The target is a BLUF domain-containing protein from Pseudovibrio.

Target sequence: MAVSQLCYRSRIHWPALKHDLEAEMDLTLTRIRRINSRVGVTGALILTDTHIFQLLEGPWTAVKHTFECVLQDRRHSHLTVVHNSAHDHQLFCGAWMQFFDLRKDEIRPSQLTHHLAGAEERLHRDEIMDLFYLLSLTLSEGRITQRVSLM

Starting binder sequence: MFEKLKKEFLKEFKKAFKKYGEKDPFEFIYNATRNFRKYLKSKGVGYSDEEIYEAMKEMYKIVKQ

This is the structural model for those sequences.
Amino acid sequence: MAVSQLCYRSRIHWPALKHDLEAEMDLTLTRIRRINSRVGVTGALILTDTHIFQLLEGPWTAVKHTFECVLQDRRHSHLTVVHNSAHDHQLFCGAWMQFFDLRKDEIRPSQLTHHLAGAEERLHRDEIMDLFYLLSLTLSEGRITQRVSLM
Amino acid sequence: MFEKLKKEFLKEFKKAFKKYGEKDPFEFIYNATRNFRKYLKSKGVGYSDEEIYEAMKEMYKIVKQ
Repeated sequence: MAVSQLCYRSRIHWPALKHDLEAEMDLTLTRIRRINSRVGVTGALILTDTHIFQLLEGPWTAVKHTFECVLQDRRHSHLTVVHNSAHDHQLFCGAWMQFFDLRKDEIRPSQLTHHLAGAEERLHRDEIMDLFYLLSLTLSEGRITQRVSLM
Repeated sequence: MFEKLKKEFLKEFKKAFKKYGEKDPFEFIYNATRNFRKYLKSKGVGYSDEEIYEAMKEMYKIVKQ
């Protein structure tokens, strides 16, 4: 059964958030997770110092619904769809919106963080999708045998 | 066709694993995946993300044996 996969990049545009980005991100994640749980969408969000990358997975009508809500959100700008395709399986099944805060040293692969700094606008589709793939492997390390599959 | 290309790339995958694979496995897999895409592009072919990621998992299992 095909699953729609939609990936996009946007620039953070939260002038009021420059004082309290953590609180606004928590509110955003709570809202997106609630929407996704009602319509059957899973996905992930990657936060850098300047950009948001988002991956939505699920039936197309549900993915489209979440995406249209995201398009109306004025807290980001310069939204670019980088990937939109049917897919045989989900990278983030079981997660309404998995959050990866790459601004935090403790939870990020150091090489990837240094590679991304200042390059977010220049990443191509494949680079962004491969980043989500890699991060999905780090999540499964403690829940499933995907670490063993990686190894 | 894809099986032949995977077999050919596995030779380079093994060489890279000897140099980099134990120190940072996640970085290795990320770079190997990007290099496999470049290899496929150089052959004028394209495959789905699923096929590429499954190939990477297969190759990784081989070198970890």

All structures here, and all verdicts on whether a change strengthens, weakens or maintains binding, come from computation rather than measurement.

What happens when the binder takes R to K at position 37 together with E to D at position 50? The design scores below the starting binder, which remains the baseline. In the binder's second helix, R37 forms salt bridges with target D126 and D130. In its third, E50 lies against target H87 and H89 and hydrogen-bonds to H87 and the D88 backbone. Both changes keep the charge but alter reach and shape, so geometry may matter, though neither can be blamed alone.

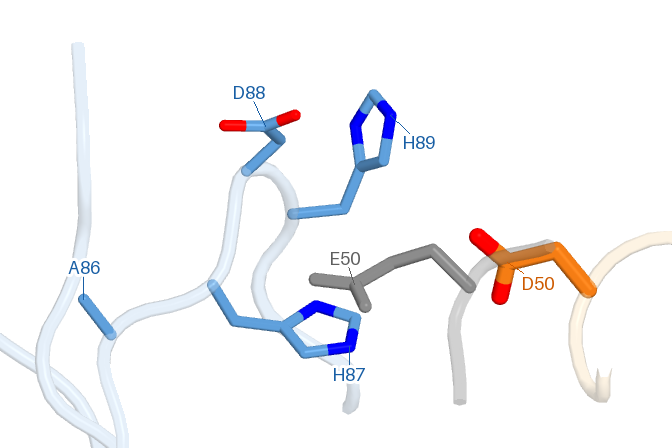
E to D at binder position 50, with the old side chain in gray, the new one in orange and target A86, H87, D88 and H89 in blue. These views use one predicted model apiece and draw its polar contacts as dashes; the description keeps to bonds found in a majority of the models.

What about E to L at position 50 on its own? This design is predicted to bind worse than the baseline. Leucine removes a negative charge close to target D88, but its side chain cannot hydrogen-bond to H87 or the D88 backbone. No reliable bound structure emerges, so it is an inference that those bonds outweigh the repulsion.

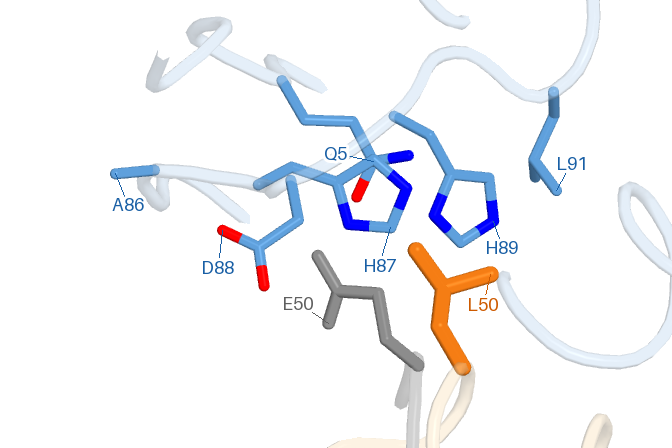
E to L at position 50, overlaid on the earlier pose near target H87, D88 and H89.

How does the binder fare with Y to F at position 30 and Y to E at position 39? The pair is computed to be unfavorable. Binder Y30, in the second helix, rests against target L112, D130 and L134, and phenylalanine keeps its ring without the hydroxyl. Binder Y39 has no stable contact with the target, so a charge there might act through the binder's own fold. Either change could be responsible.

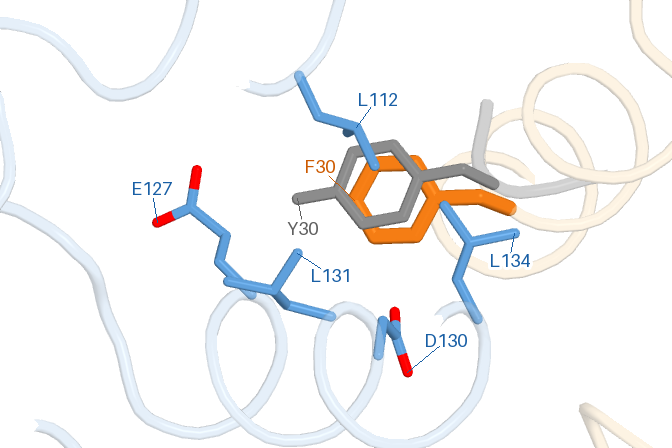
Y to F at position 30, overlaid on the earlier pose among target L112, E127, D130, L131 and L134.

What does a charge reversal, E to R at position 27, do? It scores below the baseline. Binder E27, early in the second helix, touches target Q111 and hydrogen-bonds to it. Arginine can form hydrogen bonds too, but it is longer and donates where glutamate accepts, which may suit this spot less well.

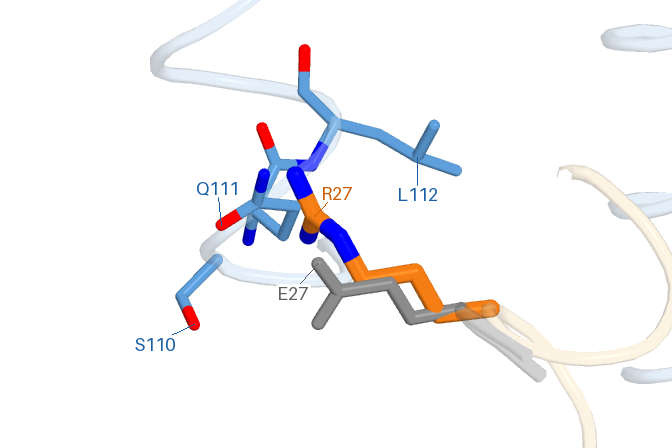
E to R at position 27, overlaid on the earlier pose beside target S110, Q111 and L112.

What if E to D at position 50 comes with Y to L at position 60? This design is predicted to bind better, and both changes enter the baseline. Binder D50 keeps the hydrogen bond to the target's D88 backbone but no longer lies against H87 and H89. Position 60, also in the third helix, makes no lasting target contact before or after. Elsewhere, binder Y30 gains a hydrogen bond to the backbone of target E127, while binder R37 loses its packing against target D130.

These contacts do not clearly explain the gain. Since D50 also appears in the unfavorable design with K37, its partner change seems to matter, but neither change here is tested alone.

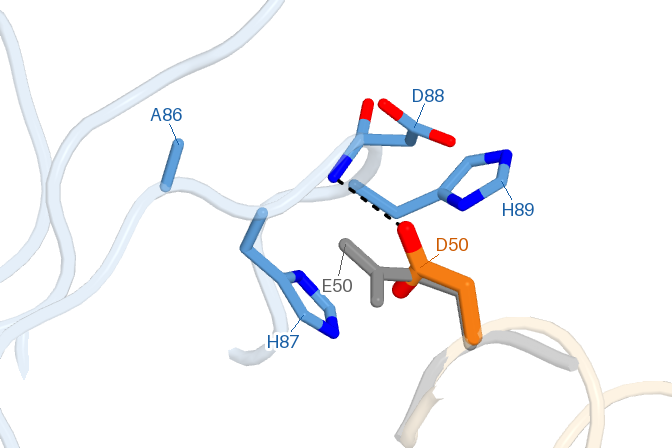
E to D at position 50, beside target A86, H87, D88 and H89.

How does D to S at position 49 compare with this baseline? It is computed to be unfavorable. Binder D49, in the third helix, touches target H87 and forms a salt bridge with R125. Serine is small and neutral, so the missing charge pair is the likely cost.

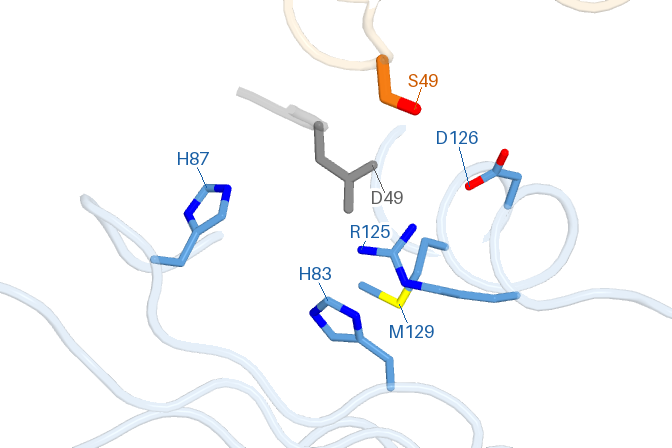
D to S at position 49, with target H87, R125, D126 and M129.

What follows from Y to D at position 30? The design scores far below the baseline. The binder's tyrosine now sits against target L112, D130 and L131 and hydrogen-bonds to the E127 backbone. Aspartate removes the ring and would bring a negative charge near target E127 and D130, probably adding repulsion to lost packing.

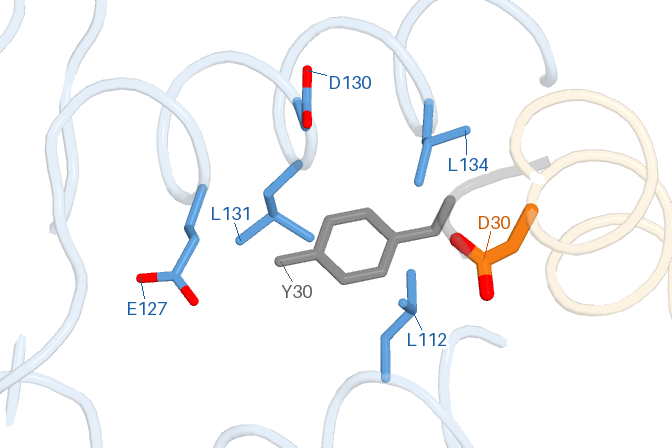
Y to D at position 30, among target L112, E127, D130, L131 and L134.

And Y to V at position 30? Valine is predicted to bind worse than tyrosine. It is hydrophobic, like the target's nearby leucines, which may be why it costs less than aspartate. But it is probably too short to fill the ring's space, and its side chain offers no hydrogen bond to target E127.

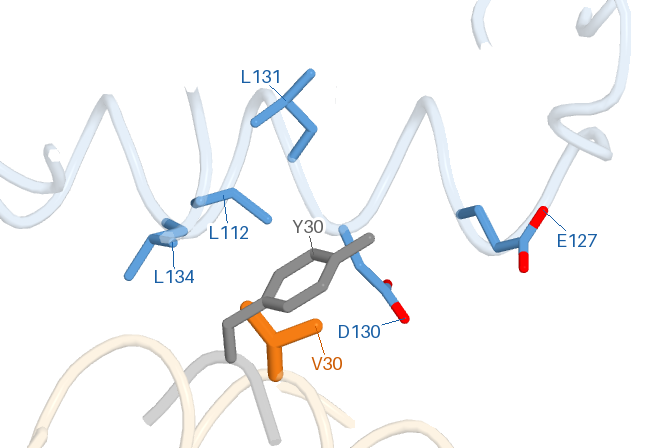
Y to V at position 30, with target L112, E127, D130, L131 and L134.

What comes of M to E at position 56 combined with L to V at position 60? The combination is computed to be strongly unfavorable. Binder M56 only grazes target Y133, and binder L60 has no persistent target contact, so lost contacts explain little. A charge at a hydrophobic position, or valine's low preference for helices, might disturb the third helix, but the two effects cannot be separated.

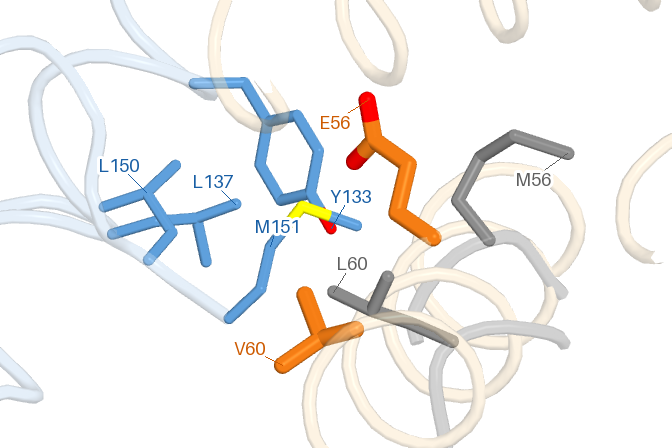
M to E at position 56 and L to V at position 60, overlaid on the earlier pose near target Y133, L137, L150 and M151.

Where does Y to P at position 30 leave the design? It is predicted to bind far worse. Proline lacks the aromatic ring that meets target L112, D130 and L131, and the hydroxyl available to the E127 backbone. It also has no backbone amide hydrogen, so it may distort the binder's second helix.

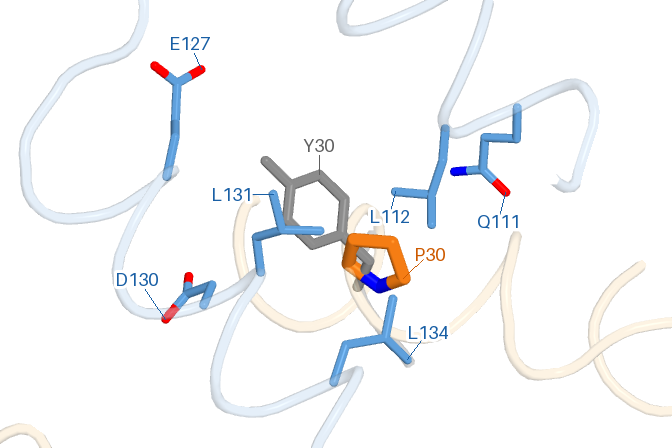
Y to P at position 30, near target Q111, L112, E127, D130, L131 and L134.

What is the effect of R to E at position 37? This design scores far below the baseline. The binder's arginine pairs with target D126 and D130, although it also lies near the positive R125. Glutamate could in principle pair with R125, but would face both aspartates. The result suggests that the target's acidic residues dominate here.

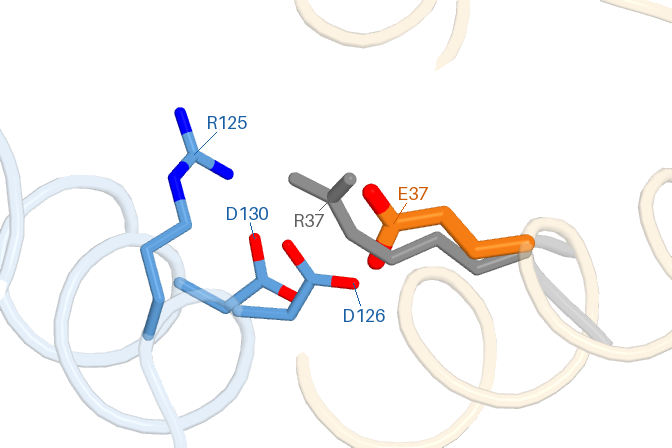
R to E at position 37, overlaid on the earlier pose with target R125, D126 and D130.

What happens with E to L at position 27? The change is computed to be favorable and joins the baseline. By this stage binder E27 only rests against target Q111, whereas leucine reaches Q111, L112 and H115. Binder Y30 also gains contact with target H115. The third helix gives up hydrogen bonds, from binder D50 to target D88 and from binder Y53 to target M129 and Y133, so the broader nonpolar packing appears to more than repay them.

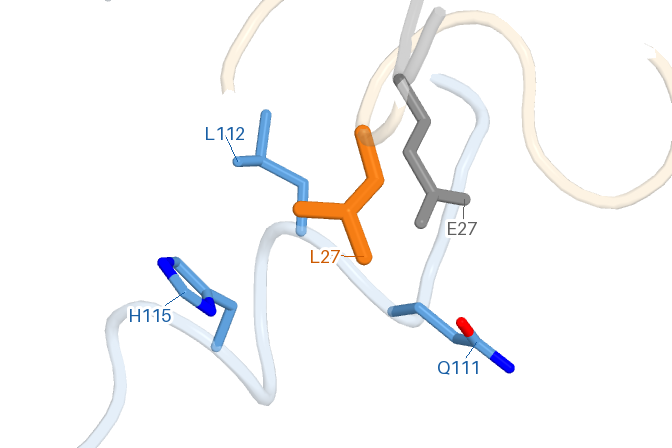
E to L at position 27, beside target Q111, L112 and H115.

How does the binder respond to Y to W at position 30? The design scores far above the baseline and replaces it. Tryptophan keeps tyrosine's contacts with target L112, H115, E127, D130, L131 and L134, along with the hydrogen bond to the E127 backbone, and extends to L116 and L123. Binder F26 gains contact with target L131, while binder D50 loses a hydrogen bond to target H87. The likely explanation is that the larger ring fills a leucine-lined pocket more completely while still carrying a hydrogen-bond donor.

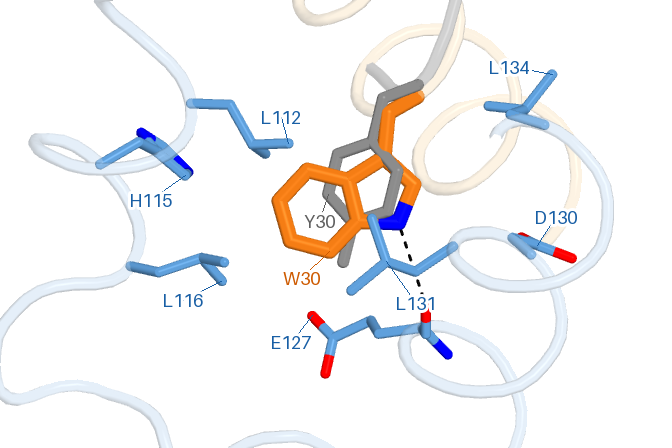
Y to W at position 30, among target L112, H115, L116, E127, D130, L131 and L134.

What about W to L at position 30 together with T to N at position 33? This design is predicted to bind far worse. Leucine is hydrophobic, but has neither tryptophan's broad surface nor its donor for the target's E127 backbone. Binder T33, a turn along the helix, only brushes target D130. Losing tryptophan is a plausible cause, given the other results at position 30, but asparagine may contribute.

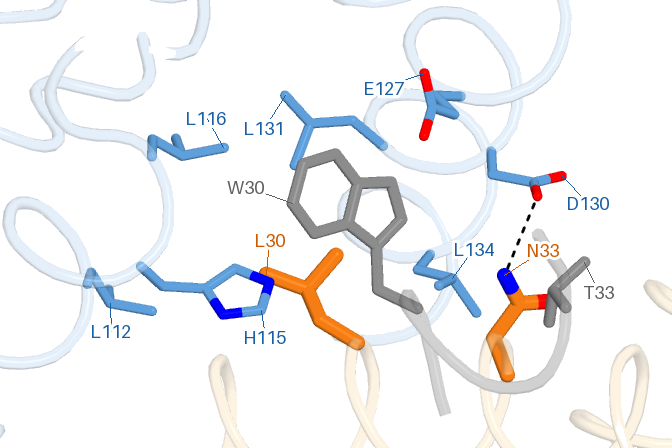
W to L at position 30 and T to N at position 33, with target L112, H115, L116, E127, D130, L131 and L134.

What does Y to W at position 53 do? It scores about level with the baseline, so tyrosine stays. In the third helix, binder Y53 hydrogen-bonds to target D130 and lies against D130 and Y133. Tryptophan preserves these contacts and adds target L134 and L137. Meanwhile binder F26 trades target L131 and L135 for I107, and binder D24 moves from target Q111 to S110. The gains and losses may simply cancel.

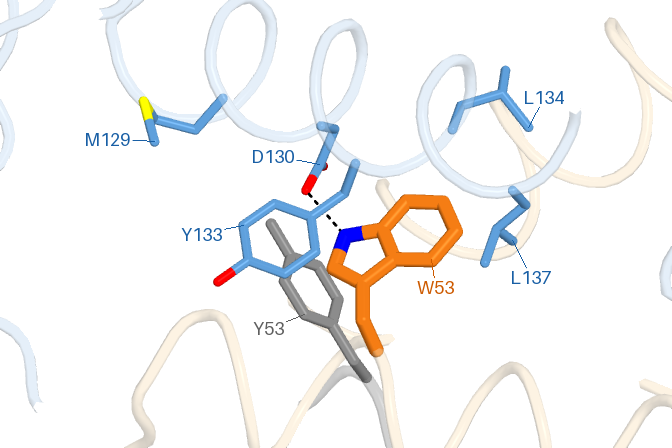
Y to W at position 53, beside target M129, D130, Y133, L134 and L137.

And Y to L at position 53? This change is computed to be unfavorable. Leucine lies against target Y133 and L134 but loses both the hydrogen bond and the packing with D130. New contacts from binder D24 to target P109 and from binder T33 to target D130 apparently do not compensate. As tyrosine and tryptophan fare alike, the position seems to prefer an aromatic side chain that can donate a hydrogen bond.

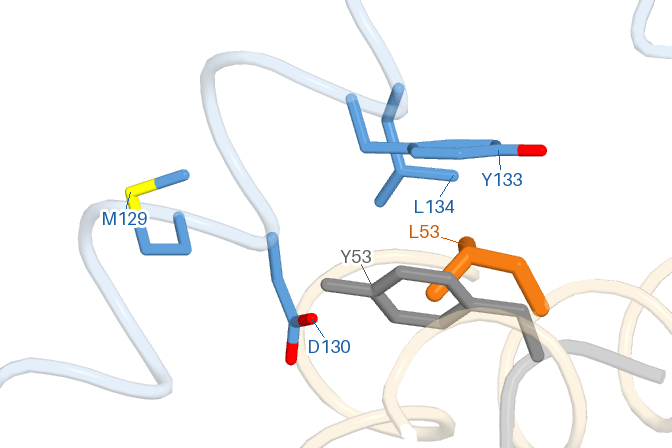
Y to L at position 53, beside target M129, D130, Y133 and L134.

How does L to D at position 27 fare? It scores far below the baseline. The binder's leucine rests against target Q111 and H115, and aspartate replaces that packing with a hydrogen bond to H115. Binder D50 regains its bond to target H87, but binder D24 loses target Q111, and binder W30 loses target L116 and L123. Added hydrogen bonds thus need not improve a design, and leucine may help to seat the neighboring tryptophan.

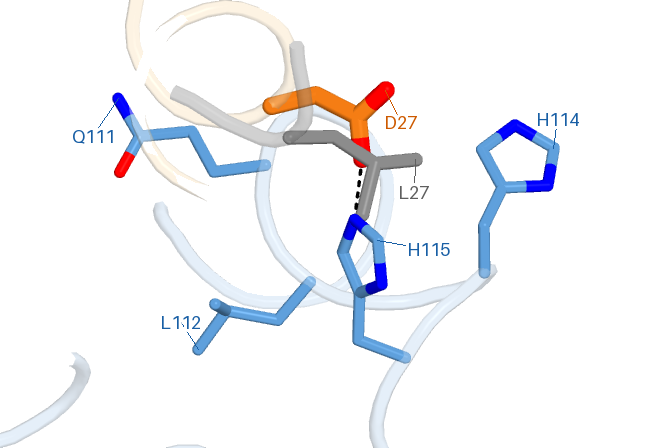
L to D at position 27, near target Q111, L112, H114 and H115.

The best design overall carries E to L at position 27, Y to W at position 30, E to D at position 50 and Y to L at position 60. It is predicted to bind far better than the start, with a confidently modelled interface.

Final binder sequence: MFEKLKKEFLKEFKKAFKKYGEKDPFLFIWNATRNFRKYLKSKGVGYSDDEIYEAMKEMLKIVKQ

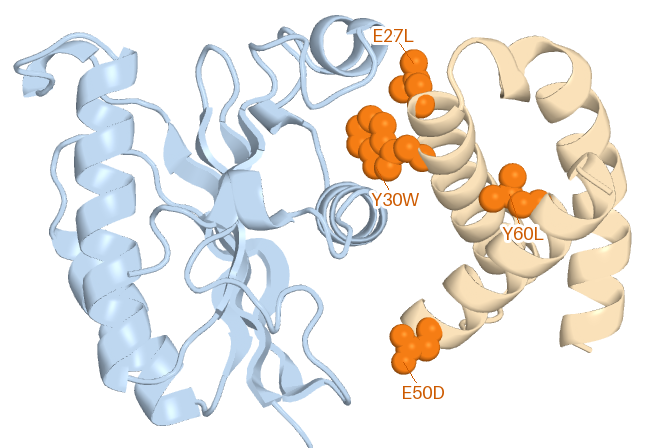
The whole final complex, with the target in pale blue, the binder in pale orange and the side chains that differ from the start as orange spheres.

What, then, does this target want from a binder? The predictions favor a hydrophobic face on the second helix, centered on tryptophan at position 30, which reaches among the target's leucines and hydrogen-bonds to its E127 backbone. Beside it they favor leucine at position 27, against target Q111 and H115. Binder F26 and I29 extend this face over target L134, though neither is varied.

Around that core, the predictions favor arginine at position 37 for target D126 and D130, aspartate at position 49 for target R125, and tyrosine or tryptophan at position 53 for target D130 and Y133. Aspartate at 50 and leucine at 60 are supported only as a pair.

They disfavor small side chains or proline at binder position 30, charges at 27, an acid at 37, serine at 49, and leucine at 50 or 53. Glutamate at 56 with valine at 60 is also strongly disfavored, so even positions with little target contact call for care.